# Antibody Recognition of a MORN Repeat-Containing Protein

The target is a MORN repeat-containing protein from Actinomycetes.

Target sequence (residues named without a prefix): MRTRARVGIVAAMATVLVGATSTAAYADYYTSGCRNAYNDSGGLDCWVMFWKDGIALGGGEFHAYGEHLFAYDSWADGRGVYVGATWWEGSYKHSNGFKLTSGANTSRTLDLGNIPEGTSVTFTSCQTDDGALLNCRTQTARA

Starting Fv (heavy chain H: and light chain L:, each numbered sequentially): VH: QVQLVQSGAEVKKPGSSVKVSCKASGYTFTSFAMHWVRQAPGQGLEWIGYIVPSSGKTEYNQKFKDKATITADESTNTAYMELSSLRSEDTAVYYCARLTESSAYWGQGTLVTVSS VL: DIQMTQSPSTLSASVGDRVTITCSASSSLPGIHWYQQKPGKAPKLLIYTTDNLGSGVPARFSGSGSGTEFTLTISSLQPDDFATYYCHQFLILPYTFGQGTKVEVK

Predicted starting complex, target first:
């Protein structure tokens, strides 16, 4: 693979690993929050969104109704988004998540399966860069 | 205080082109994308595209990709949108806007009328 | 493209009425914005990210919703509120607006 982005980032160091992405889109800031779920059975939906230059780069959500993770990637500059969830059912820890790296203007949903009502869910979203997770933000959701 | 001042109304013949300007003041021009939005007479709002002035990065609504060209001049804090091969259905008010997750500043709009 | 569908398209109301406008998105969104527009004027941001008031926006305006369903509420309509209202998604390219809801004098 011989993209000009790699050439442009000849800074030659670890940044050669970026290869890429001439204009790496690190977020300037993030926004996040939680709201009572639309079908309010005690669920709490949460989100994280990453921003640069007033433009959404991507982010993700946990939806209590239907127990889904949802991720968005809105920026064409080679960064992706990670979303993940961790919760306990009795003594068993469950963890599931995914990276969305399919390119700009894409989205994906992951069905987490049935999570007992009222369960605390640790929701995490990060930016990705060549598989590495960075700028991770965590929210406490509820199924 | 943020202001976006657009060039004046234009009357154009079919087949010609027009270049609308949007001069920004009151903020760091290079730190935010500048958007273009159109509104045909009696119609709703349609997003055309944006430019990030510092990098020149643009994104376009596919509907307008062969119609509009968005540029920016950092030295004058001015964004431009050129519309080519004008047709009567291109008659609309064209707005520039600085949009973020929590704020929006709009130009006053530029009416472009395309008629024989 | 994410379609944003508003209901109703036109609403007749009197000063003092409670007004509710809905916006339905063709896929889930973390939040949406609401704009107000009066004839001959540029749009004005009323609500950002579903339920946050824009700068200088009176407290009679509020927003709610999640997923694909969002609402704008005016608790007690004032003369200044007769206008057209648009929902807007600012996440997935191309960014899209609802078709608009005109609130007019009954």
């Amino acid at each position: 693979m011989r993209t000009r982005a790699r050439v442009g980032i000849v800074a030659a160091m670890a940044t050669v690993l970026v290869g890429a992405t001439s204009t790496a889109a690190y977020a300037d800031y993030y926004t996040s929050g939680c709201r009572n779920a639309y079908n309010d059975s005690g669920g709490l939906d949460c989100w994280v969104m990453f921003w640069k230059d007033g433009i959404a780069l991507g982010g993700g959500e946990f939806h209590a109704y239907g127990e889904h993770l949802f991720a968005y990637d809105s920026w064409a500059d080679g960064r992706g988004v990670y979303v993940g969830a961790t919760w306990w059912e009795g003594s068993y820890k469950h963890s599931n998540g995914f990276k969305l790296t399919s390119g700009a203007n894409t989205s994906r949903t992951l069905d987490l399966g049935n999570i007992p009502e009222g369960t605390s869910v640790t929701f995490t979203s990060c930016q990705t860069d060549d598989g590495a997770l960075l700028n991770c933000r965590t929210q406490t959701a509820r199924a | 205080q943020v202001q976006l001042v657009q060039s004046g109304a234009e009357v154009k013949k079919p087949g010609s082109s027009v270049k609308v300007s949007c001069k920004a003041s009151g903020y760091t021009f290079t730190s935010f994308a500048m958007h273009w939005v159109r509104q045909a007479p009696g119609q709703g709002l349609e997003w055309i595209g944006y430019i990030v002035p510092s990098s020149g990065k643009t994104e376009y609504n596919q509907k307008f990709k062969d119609k509009a060209t968005i540029t920016a001049d950092e030295s004058t804090n001015t964004a431009y949108m050129e519309l080519s091969s004008l047709r009567s259905e291109d008659t609309a008010v064209y707005y520039c806007a600085r949009l973020t997750e929590s704020s929006a500043y709009w130009g006053q709009g530029t009416l472009v009328t395309v008629s024989s | 493209d994410i379609q944003m569908t508003q209901s109703p398209s036109t609403l007749s109301a009197s000063v003092g009425d409670r007004v509710t406008i809905t916006c339905s998105a063709s896929s889930s969104l973390p939040g949406i914005h609401w704009y107000q527009q009066k004839p001959g004027k540029a749009p004005k941001l009323l609500i950002y990210t579903t339920d946050n008031l824009g700068s200088g926006v009176p407290a009679r305006f509020s927003g709610s919703g999640s997923g694909t369903e969002f609402t704008l509420t005016i608790s007690s309509l004032q003369p200044d509120d007769f206008a057209t209202y648009y929902c807007h998604q600012f996440l997935i390219l191309p960014y899209t607006f609802g078709q608009g809801t005109k609130v007019e004098v009954k």

All structures and binding effects here are computed, not measured, and may be mistaken.

## 1. H:L99I and H:E101D

Both substitutions lie in CDR-H3. H:L99 grazes G54, while H:E101 hydrogen-bonds to Y29 and rests against Y29, T31 and W51.

The mutant is predicted to bind better and becomes the baseline. Both new residues keep the old contacts, which leaves the gain unexplained, although a shorter acid may cost less flexibility on binding.

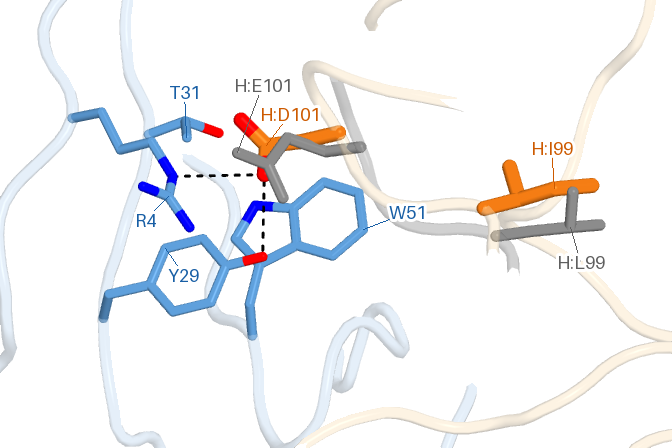
H:E101D and H:L99I near R4, Y29, T31 and W51, with old side chains gray, new ones orange and target residues blue. Each close-up shows one of several predicted models, with close polar atoms joined by dashes; the text follows the consensus of the predictions, so the two can differ.

## 2. L:G31F and L:L93N

L:G31 in CDR-L1 has no lasting target contact. L:L93 in CDR-L3 hydrogen-bonds through its backbone to N105.

The pair is predicted to be advantageous and is carried forward. L:N93 preserves the backbone bond, L:F31 settles against M49 and W51, and L:S28 gains a hydrogen bond to Y72. L:T49 releases R35 and W47, and L:I92 leaves Y72. The added nonpolar packing plausibly helps, but neither substitution is tested alone.

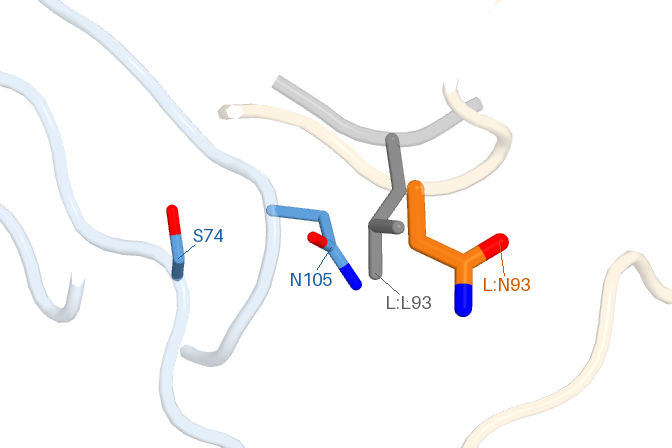
L:L93N beside target S74 and N105.

## 3. H:S102N and L:I92R

H:S102 in CDR-H3 hydrogen-bonds to R6, and L:I92 in CDR-L3 leans on N105.

The result is a predicted loss. L:R92 hydrogen-bonds to S107, but H:N102 lets go of R6, and the L:S28–Y72 bond and L:P30–M49 contact disappear. Either substitution could be responsible.

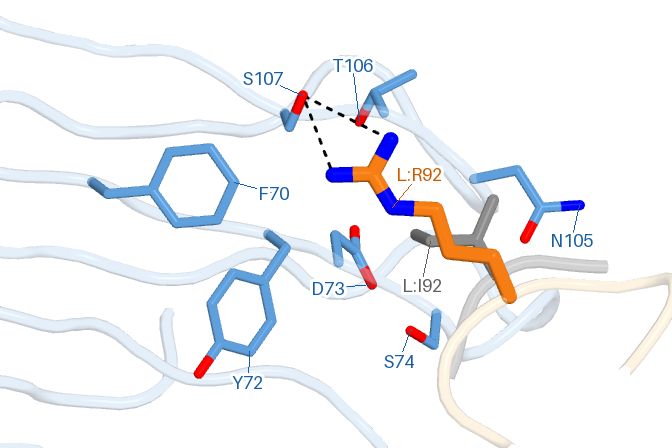
L:I92R with target Y72, N105 and S107.

## 4. L:N52Q and L:I92R

L:N52 in CDR-L2 only brushes R4, while L:I92 lies against N105.

This mutant is predicted to bind worse. L:Q52 remains peripheral, and L:R92 bonds to the N105 backbone, but the L:S28–Y72 bond is again lost. Arginine, shared with the previous mutant, is the likelier cause.

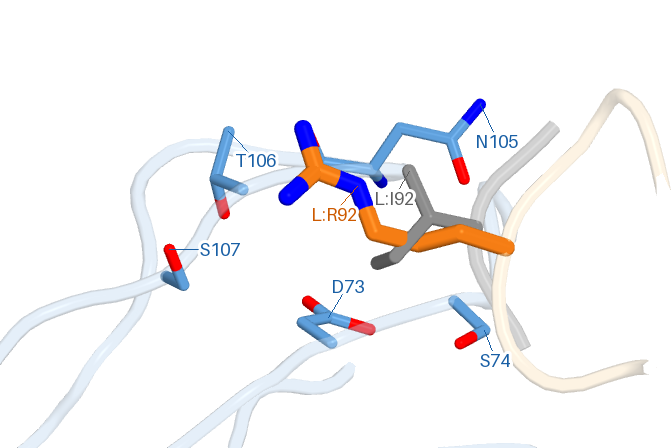
L:I92R with target S74, N105 and T106.

## 5. H:A33H and L:Y48E

H:A33 in CDR-H1 touches I55 and shares a backbone-to-backbone hydrogen bond with D53. The framework residue L:Y48 rests on R4.

The substitutions are predicted to be severely damaging. The antibody cannot be placed reliably, so its new contacts are unknown. Histidine may crowd the close backbone approach, or the tyrosine ring may be missed.

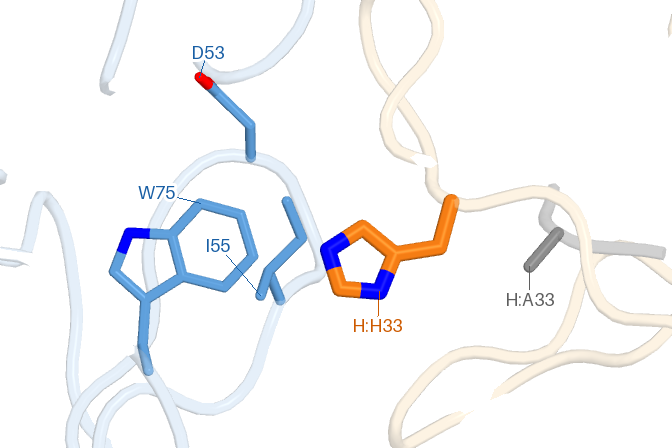
H:A33H near target D53, I55 and W75.

## 6. H:I99L and H:S102N

In CDR-H3, H:I99 skims G54 and H:S102 bonds to R6.

The pair is predicted to be tolerated, and the baseline stays. H:L99 still skims G54, while H:N102 loses R6. Elsewhere, L:P30 sheds contacts as L:T49 regains them. This suggests that the R6 bond is dispensable and that H:E101D mattered more in mutant 1.

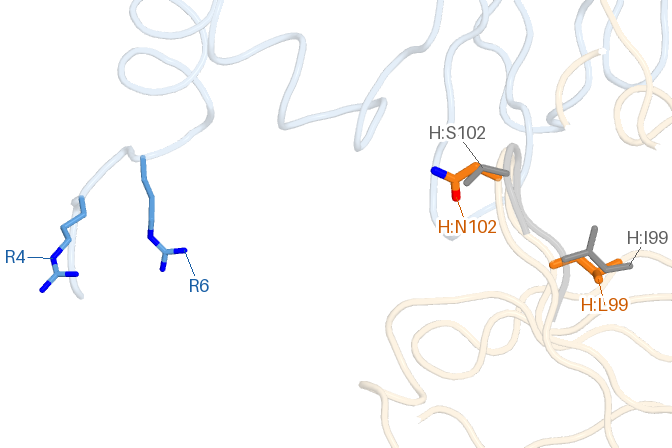
H:S102N and H:I99L with target R4 and R6.

## 7. H:D101E and L:F90L

In the current baseline, H:D101 forms salt bridges with R4 and R6, bonds to Y29 and touches W51. L:F90 in CDR-L3 also meets W51.

The mutant is predicted to destabilize the complex. H:E101 keeps Y29 but lacks the salt bridges, and L:L90 leaves W51, merely grazing A56. Both carboxylate placement and aromatic packing may contribute.

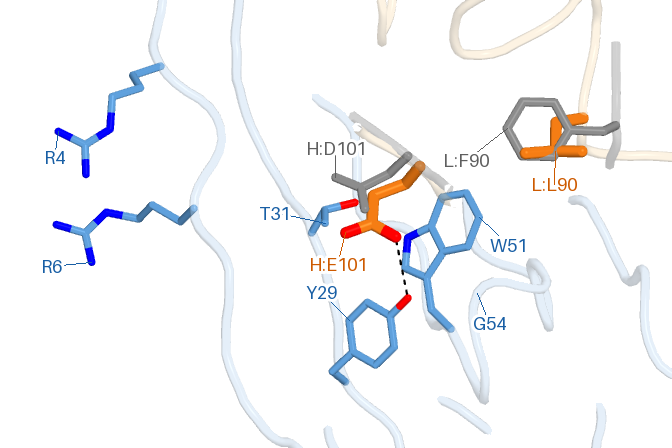
H:D101E and L:F90L among target R4, R6, Y29 and W51.

## 8. H:D101L and L:L29W

H:D101 makes polar contacts with R4, R6 and Y29, whereas L:L29 in CDR-L1 scarcely reaches E61 and Y72.

A large predicted loss follows. H:L101 contacts T31 and W51 but cannot replace the polar bonds. L:W29 meets F70, the antibody shifts, and L:S28 loses its hold on F70 and Y72. Lost charge and added bulk are both plausible causes.

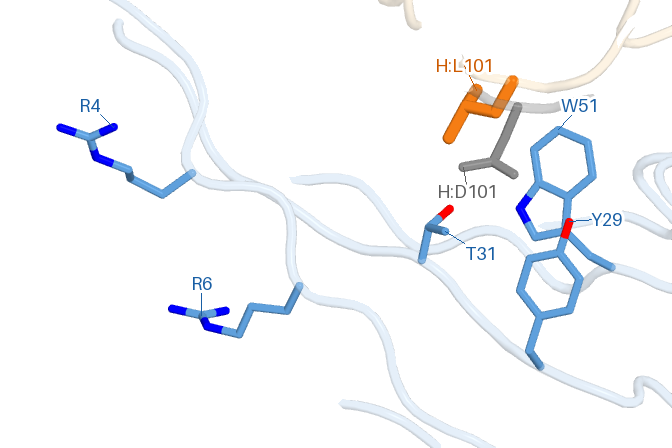
H:D101L with target R4, R6, Y29, T31 and W51.

## 9. H:Y50V and H:T100F

H:Y50 in CDR-H2 lies against I55, and H:T100 in CDR-H3 lightly touches G54.

The mutant is predicted to bind far worse. Yet H:V50 reaches I55 and W75, and H:F100 contacts Y29, W51 and G54. The H:D101–Y29 and L:S28–Y72 hydrogen bonds vanish, so the new packing may come at the expense of more valuable polar contacts.

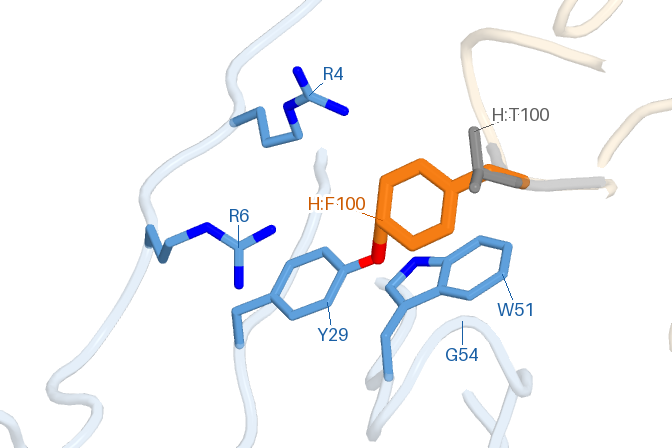
H:T100F beside target Y29, W51 and G54.

## 10. L:F31L and L:N52Q

L:F31 covers M49 and W51, while L:N52 has only marginal contact with R4.

Predicted binding is essentially unchanged, and neither substitution is kept. L:L31 meets W47 and W51, and L:Q52 has no steady partner. An aliphatic side chain can apparently serve this nonpolar patch too.

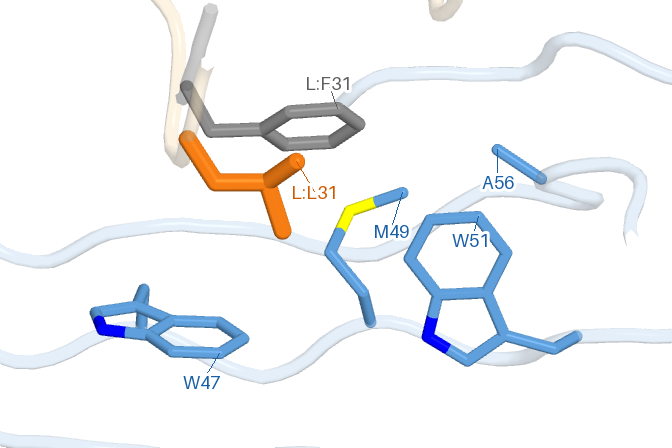
L:F31L with target W47, M49 and W51.

## 11. L:P30R and L:N93Q

L:P30 in CDR-L1 nestles against M49, E61 and Y72. L:N93 bonds through its backbone to N105.

The pair is predicted to destabilize the complex greatly. L:Q93 retains the backbone bond, but L:R30 leaves Y72 and brings positive charge close to R35. Repulsion and the loss of proline's rigidity are likely explanations.

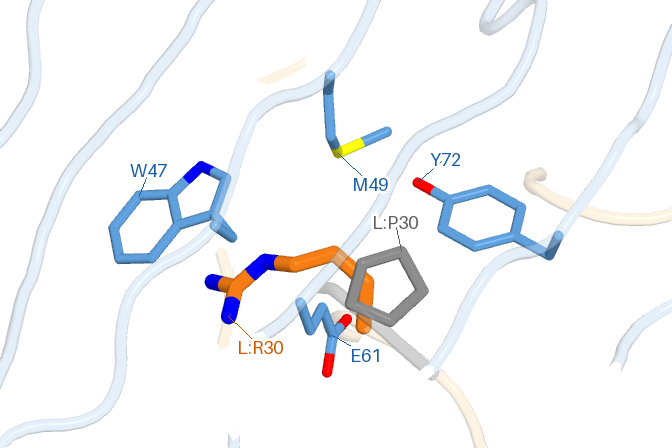
L:P30R among target W47, M49, E61 and Y72.

## 12. L:S28G and L:D51A

L:S28 in CDR-L1 touches F70 and bonds to Y72. L:D51 in CDR-L2 forms salt bridges with R2 and R35.

These substitutions are predicted to be damaging. L:G28 only grazes Y72, and L:A51 makes no lasting contact. A new backbone bond from L:P30 to R35 seems insufficient to replace the deleted polar groups.

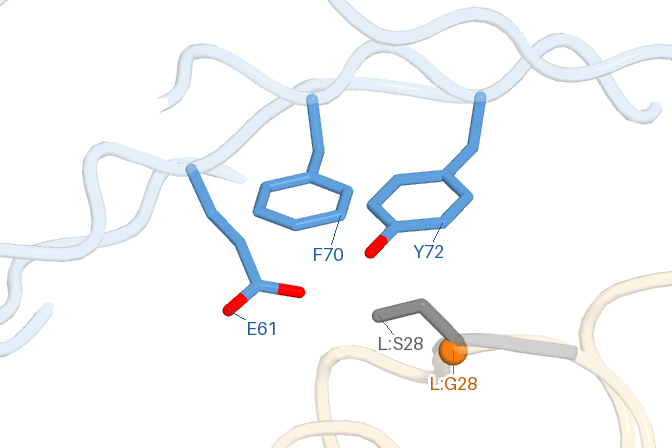
L:S28G near target E61, F70 and Y72.

## 13. L:D51Q and L:L91H

L:D51 pairs with R2 and R35. L:L91 in CDR-L3 sits against M49 and Y72, its backbone bonded to S74.

The predicted loss is large. L:Q51 touches R35 without the salt bridges, and the L:S28–Y72 bond disappears. L:H91 keeps leucine's contacts, but its polar ring may suit these neighbors poorly, compounding the lost charge.

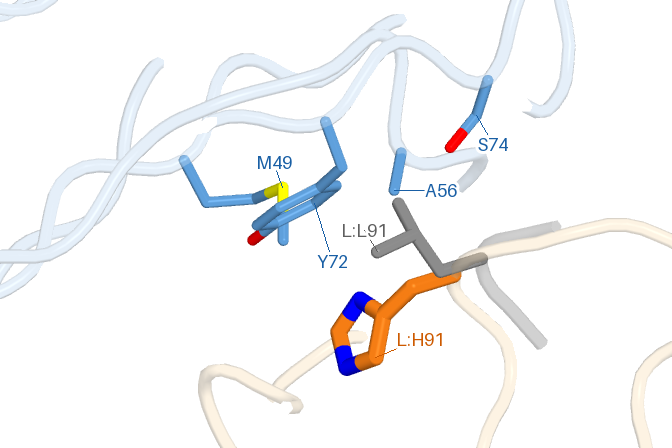
L:L91H with target M49, Y72 and S74.

## 14. H:D101E and L:F31Y

H:D101 engages R4, R6, Y29 and W51, and L:F31 spans M49 and W51.

The mutant is predicted to bind worse. Glutamate again lacks the salt bridges, and L:Y31 keeps only W51. Together with mutants 1 and 7, this suggests a preference for the shorter acid, though the added hydroxyl may also cost something.

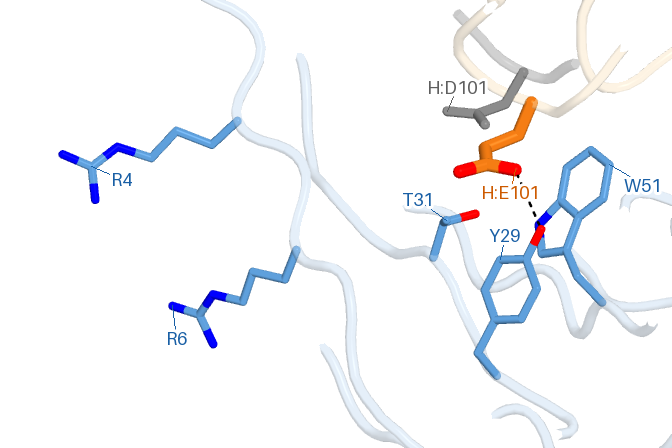
H:D101E near target R4, R6, Y29 and W51.

## 15. H:T100D and L:I92M

H:T100 just reaches G54, and L:I92 rests on N105.

The pair is predicted to stabilize the complex and becomes the baseline. H:D100 sits more fully against G54, L:M92 spans Y72 and N105, and H:D101 adds packing against R4. Flexible methionine may fit better than branched isoleucine, and another acid may suit the nearby arginines, but their contributions cannot be separated.

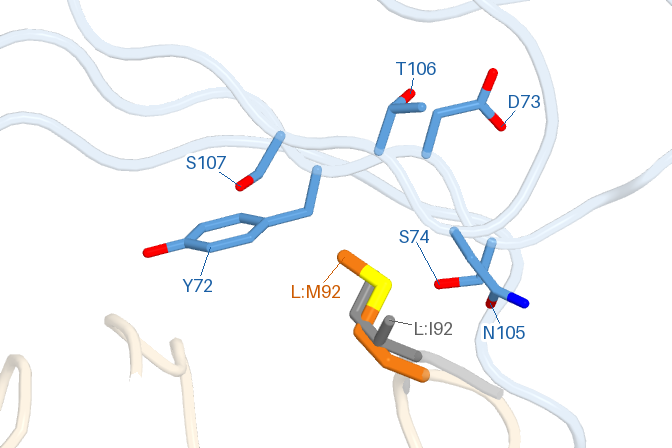
L:I92M with target Y72, S74 and N105.

## The resulting design

Mutant 15 is the best overall, with a confidently modelled interface and a large predicted gain over the start. It carries H:L99I, H:T100D, H:E101D, L:G31F, L:I92M and L:L93N.

Final sequence: VH: QVQLVQSGAEVKKPGSSVKVSCKASGYTFTSFAMHWVRQAPGQGLEWIGYIVPSSGKTEYNQKFKDKATITADESTNTAYMELSSLRSEDTAVYYCARIDDSSAYWGQGTLVTVSS VL: DIQMTQSPSTLSASVGDRVTITCSASSSLPFIHWYQQKPGKAPKLLIYTTDNLGSGVPARFSGSGSGTEFTLTISSLQPDDFATYYCHQFLMNPYTFGQGTKVEVK

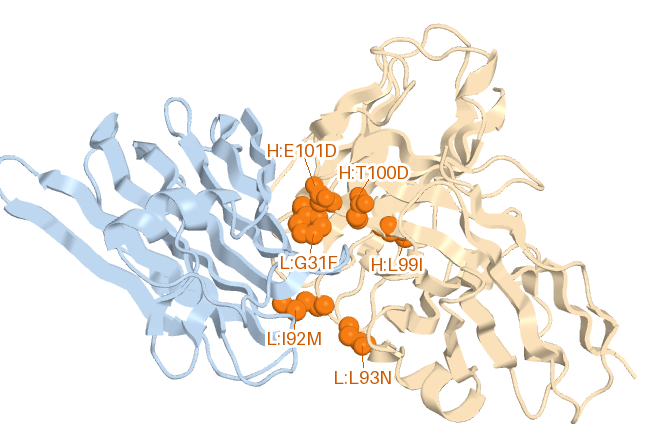
The final complex, with the target pale blue, the binder pale orange and side chains changed from the start as orange spheres.

## What the target favors

Because substitutions come in pairs, preferences at single positions are inferences. The predictions favor short acids facing the target's arginines. In the final model, H:D101 pairs with R2 and R4 while bonding to Y29, and L:D51 pairs with R35.

Across the strand residues M49, W51 and Y72, they favor nonpolar side chains: L:P30, L:F90, L:L91, L:M92, and phenylalanine or leucine at L:31. The small, polar L:S28 bonds to Y72, and H:Y50 covers I55. Backbone bonds from H:A33, L:L91 and L:N93 hold D53, S74 and N105, respectively.

The predictions disfavor arginine at L:30 or L:92, neutral residues at H:101 or L:51, and a longer acid at H:101. They also argue against bulky rings at H:33, H:100 or L:29, even where these add contacts.